# Tracing replacements in a minibinder for an archaeal UPF0310 protein

The target is the UPF0310 protein ENG66_05495, from Archaea.

Target sequence: MDYWLCVTNQDNWRVVVSRGIWGVSERFRRSIELVKPGDKLVFYLVQEKHEGELVPSRVVGVMSVVSEPFVDKRKIFKPAGSAGEEIFPYRVRVKKELIPKGWVEFKPLVDKLKFIKNKQYWTGALRRAMVKIPKEDYELLVQELKKVS

Starting binder sequence: MDEEQLKYALDLYNKYKKNGFKEEAEAYLKYSIISDVVIPPDKFASDVAKIIKRALKDKELKEDLNEGELEFMRDILIDDVEEEELEELLKR

All structures and binding effects described here come from computation, not experiment.

## Trial 1

The binder changes S to G at position 32 and F to M at position 72. In helix 2, the S32 backbone hydrogen-bonds to target R127; in helix 5, F72 rests against target Y121 and G124.

The pair is predicted to be harmless but no better, so the starting design remains the incumbent. G32 keeps the bond, which needs no side chain. M72 loses G124 but still meets Y121, suggesting that a flexible hydrophobic chain can stand in for the ring.

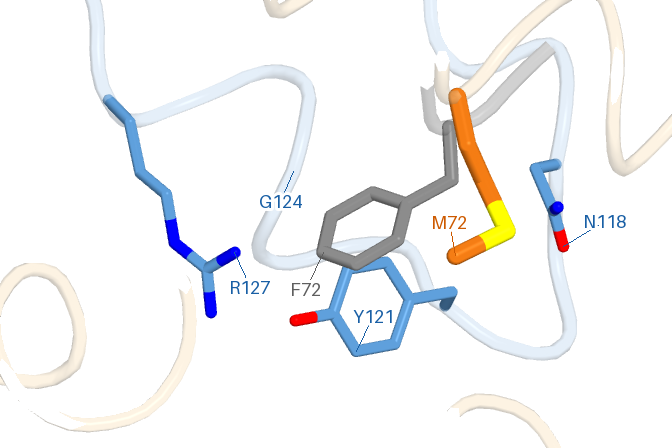
F to M at position 72, with the old side chain gray, the new one orange, and target residues, including Y121 and G124, blue. These views use one predicted model apiece and draw its polar contacts as dashes; the description keeps to bonds found in a majority of the models.

## Trial 2

Two binder loop residues change: V to I at position 37 and D to E at position 79. V37 grazes target V46 and Q47. D79 touches target F28, forms a salt bridge with R128 and bonds to R30 through its backbone.

Predicted affinity is lower, and both are dropped. I37 stays peripheral, while E79 keeps the salt bridge and reaches target R27 but loses the R30 bond. The longer acid may displace the loop despite conserving its charge.

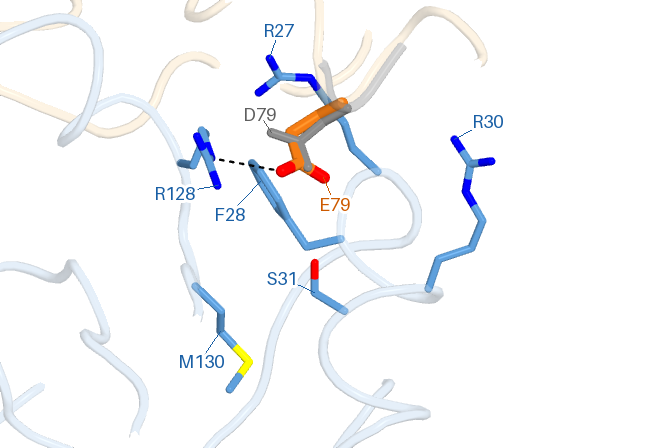
D to E at position 79, among target R27, F28, R30 and R128.

## Trial 3

The replacements are E to W at position 4 and I to L at position 39. Binder E4, in helix 1, only brushes target K107, whereas loop residue I39 nestles among target V7, F28, R127 and R128.

The modelled interface deteriorates sharply, and the incumbent stays. W4 finds no lasting partner, and L39 trades target F28 for A129. Leucine's different branching may fit poorly, or the bulky tryptophan may disturb helix 1.

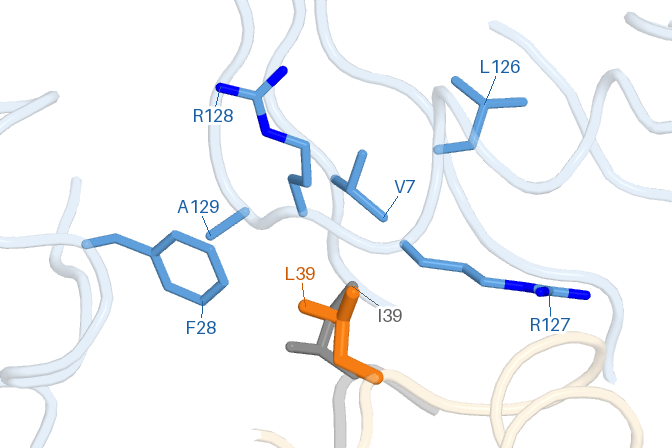
I to L at position 39, with target V7, F28, R127, R128 and A129.

## Trial 4

Next come A to L at position 45 and N to S at position 66. Binder A45, in helix 3, lies against target R27; loop residue N66 has no persistent target contact.

The pair is expected to hurt and is discarded. L45 still meets R27 and S66 remains unengaged, but binder S35 loses its bond to target R127, and binder I39 slips from target F28 and R127. The larger leucine plausibly pushes this region out of register.

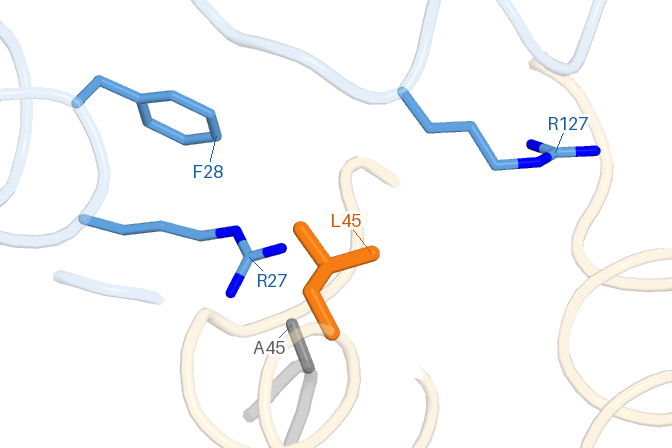
A to L at position 45, near target R27, F28 and R127.

## Trial 5

This trial combines I to L at position 39 with D to N at position 42. Binder I39 occupies the site around target V7. D42, in helix 3, hydrogen-bonds to target S25 and the backbone of E26 and R27.

The predicted effect is strongly negative, and neither is kept. The binder cannot be placed reliably, so there are no new contacts to read. Asparagine may accept those bonds less well than aspartate, though L39 is also suspect.

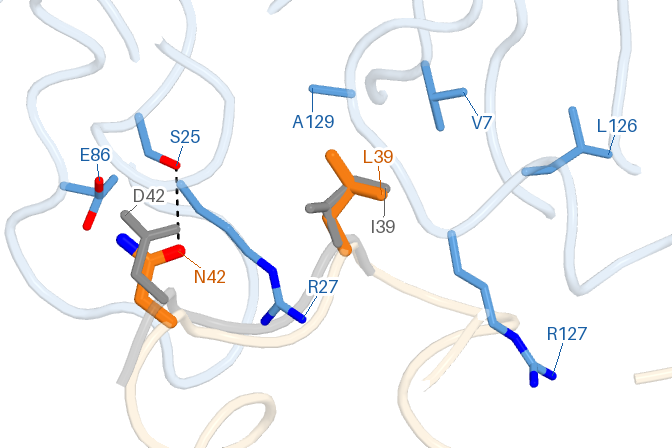
I to L at position 39 and D to N at position 42, with target V7, S25, R27 and R127.

## Trial 6

The binder receives D to N at position 2 and E to Y at position 71. Near its amino terminus, D2 forms a salt bridge with target K107, while E71 in helix 5 touches target N118.

Predicted affinity is far lower, leaving the incumbent in place. No trustworthy bound arrangement emerges. Removing two acids could weaken attraction to this lysine- and arginine-rich surface, but tyrosine's bulk is another possible cause.

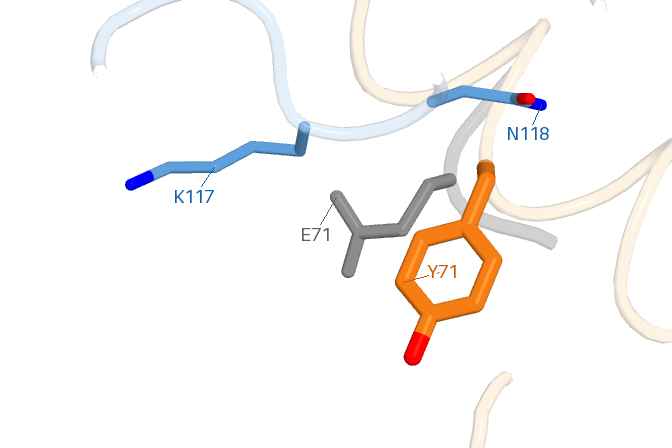
E to Y at position 71, beside target K117 and N118.

## Trial 7

Here the changes are E to K at position 4 and I to M at position 39. Binder E4 skims target K107, and I39 contacts target V7, F28, R127 and R128.

The predicted effect is neutral, so the incumbent stands. K4 grazes target Q120, and M39 keeps all those partners except F28, while hydrogen bonds rearrange elsewhere. Losing F28 is therefore unlikely to explain trial 3 alone; methionine may adapt to the site better than leucine.

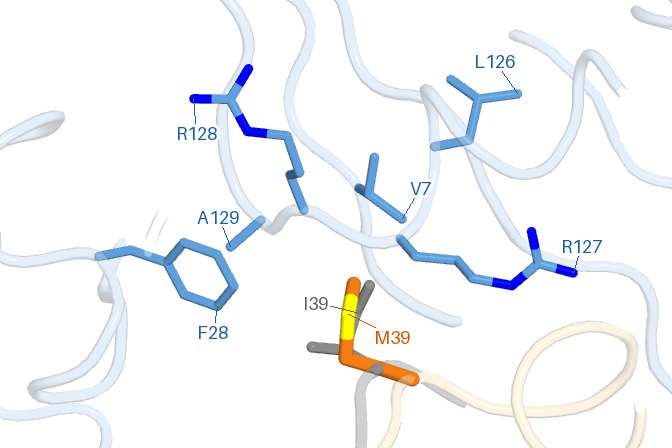
I to M at position 39, among target V7, F28, R127 and R128.

## Trial 8

Binder helix 1 takes Q to E at position 5 and Y to F at position 8. Q5 touches target W122 and bonds to T123 and the Q120 backbone. Y8 leans on target Q120 and Y121.

Predicted affinity is about unchanged, and the pair is not adopted. E5 bonds to both the side chain and backbone of T123, and F8 adds target N118 to the ring's contacts. The tyrosine hydroxyl appears dispensable.

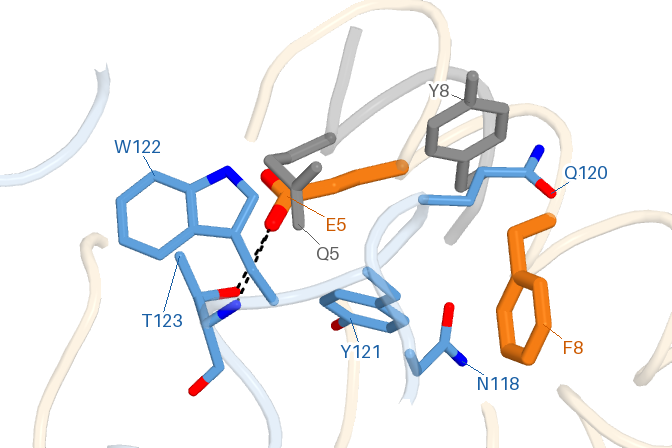
Q to E at position 5 and Y to F at position 8, facing target N118, Q120, Y121 and T123.

## Trial 9

Y to F at position 8 now accompanies A to V at position 9. In binder helix 1, Y8 lies against target Q120 and Y121, while A9 scarcely reaches Y121.

The modelled interface improves, making this the incumbent. F8 again adds target N118, and binder V9 and M1 settle against Y121, although binder Q5 loses its hydrogen bonds. Fuller hydrophobic cover of Y121 is a likely reason. Comparison with trial 8 points toward valine, but Q5 was also replaced there, so the credit is uncertain.

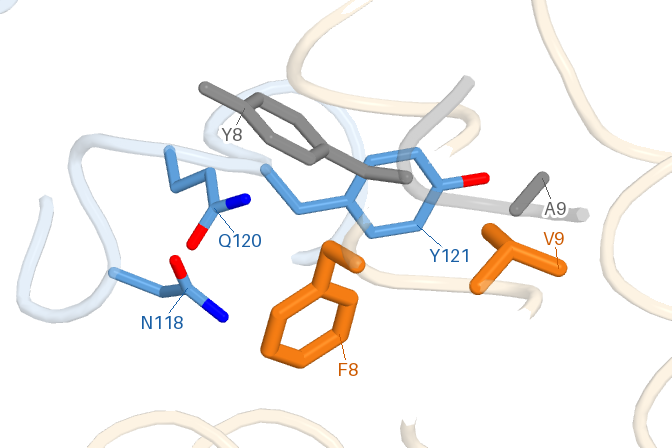
Y to F at position 8 and A to V at position 9, facing target N118, Q120 and Y121.

## Trial 10

The replacements are D to Y at position 75 and D to P at position 79. Binder D75, in helix 5, touches target G124 and bonds to the A125 backbone. D79 contacts target R27 and F28, bonds to R30 and pairs with R128.

Together they are predicted to be very harmful, and are rejected. Y75 and P79 still touch the target, but those hydrogen bonds and the salt bridge vanish. Nonpolar contact apparently cannot substitute here, and proline may also constrain the loop.

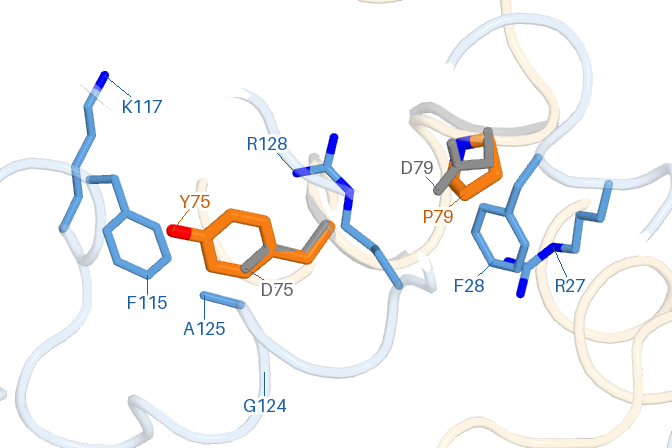
D to Y at position 75 and D to P at position 79, with target R27, F28, G124, A125 and R128.

## Trial 11

The binder changes S to H at position 35 and I to N at position 39. S35, in helix 2, lies against target R127 and bonds to it through the backbone. In this incumbent, I39 reaches target A129 as well as its earlier partners.

The pair is expected to hurt greatly, and the incumbent holds. H35 retains the backbone bond, but N39 makes only glancing contacts. A small polar amide probably fills this site poorly, and new backbone bonds from binder Y31 and S32 do not compensate.

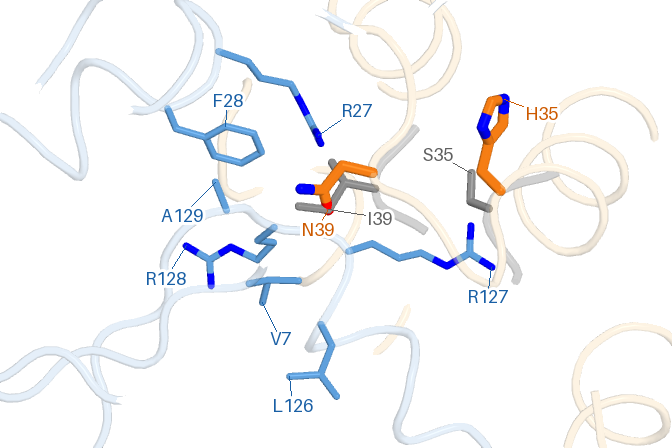
S to H at position 35 and I to N at position 39, near target V7, R127, R128 and A129.

## Trial 12

This trial pairs Q to E at position 5 with F to E at position 72. Both binder residues currently rest against target Y121.

Predicted affinity falls steeply, so neither carries forward. The modelled complex is too uncertain to assign contacts. Since E5 is tolerated in trial 8 and M72 in trial 1, suspicion falls on placing a charge at position 72, against the target's aromatic ring.

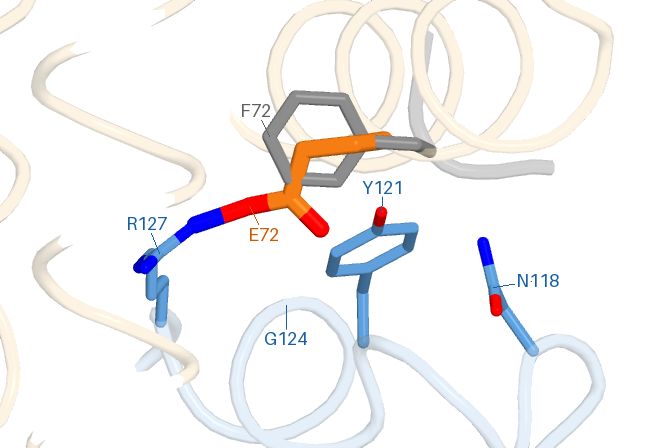
F to E at position 72, beside target Y121 and G124.

## Trial 13

Binder helix 2 takes Y to L at position 28 and S to A at position 32. Y28 has no stable target contact, and S32 lightly brushes target Y121 and R127.

The predicted effect is strongly positive, and this design becomes the incumbent. L28 remains unengaged and A32 hardly meets Y121, so their own contacts do not explain the gain. Elsewhere, the backbones of binder D36 and V37 gain bonds to target R127, and binder Q5 regains its bond to target T123. The pair may help indirectly by positioning helix 2 and the following loop.

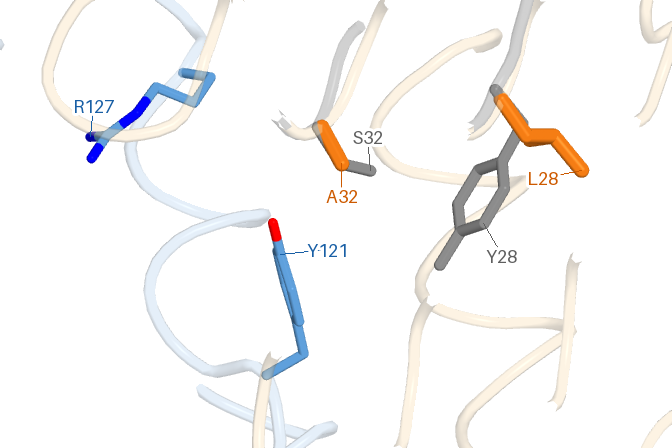
Y to L at position 28 and S to A at position 32, with target Y121 and R127.

## Trial 14

The changes are I to V at position 39 and G to D at position 68. Binder I39 spans target V7, F28 and R127 through A129, while the G68 backbone, in helix 5, bonds to target N118.

The modelled interface deteriorates, and both are set aside. D68 keeps its bond and adds contact with N118. V39 no longer reaches A129, and binder V37 loses its R127 bond. Despite new contacts nearby, the shorter valine may underfill the site, though D68 could also contribute.

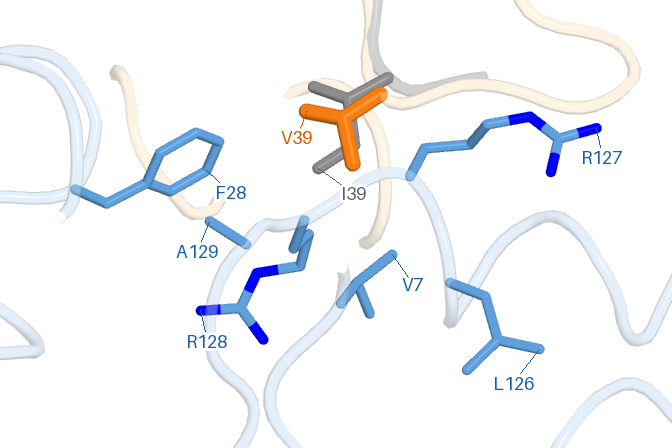
I to V at position 39, among target V7, F28, R127, R128 and A129.

## Trial 15

The binder receives I to F at position 78, in helix 5, and V to Y at position 81, in the following loop. Both old residues bond to target R30 through their backbones, and I78 also touches target R128.

The pair is expected neither to help nor to hurt, so the incumbent remains. F78 keeps the R128 contact but loses its R30 bond, while Y81 preserves its own. This region seems to accommodate rings without rewarding them.

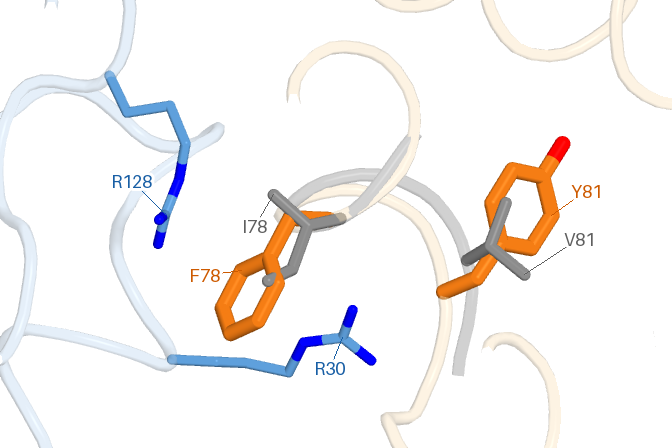
I to F at position 78 and V to Y at position 81, beside target R30 and R128.

## The resulting design and what the target favors

The best design comes from trial 13, with predicted affinity far higher than at the start. It carries Y to F at position 8, A to V at position 9, Y to L at position 28 and S to A at position 32.

Final binder sequence: MDEEQLKFVLDLYNKYKKNGFKEEAEALLKYAIISDVVIPPDKFASDVAKIIKRALKDKELKEDLNEGELEFMRDILIDDVEEEELEELLKR

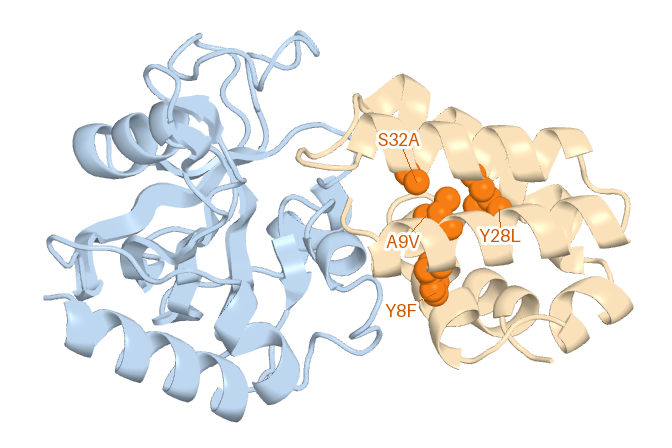
The whole final complex, with the target pale blue, the binder pale orange and side chains that differ from the start as orange spheres.

The predictions favor hydrophobic cover for target Y121, supplied by binder F8, V9 and F72, with methionine tolerated at 72. At binder position 39 they favor isoleucine, or methionine, reaching toward target V7; designs with leucine, valine or asparagine there all fare worse, though always alongside another replacement. They also favor binder L28 and A32 together, perhaps because these help present the backbone of positions 35 to 37 to target R127.

Around these contacts, the predictions favor keeping the binder's acids: D2 for target K107, D42 for target S25, D75 for the target A125 backbone and D79 for target R128. Binder D80 and E82, never replaced, add salt bridges to target R27 and R30. The paired trials argue against removing acids, lengthening D79, adding bulk at position 45 or putting a negative charge at position 72.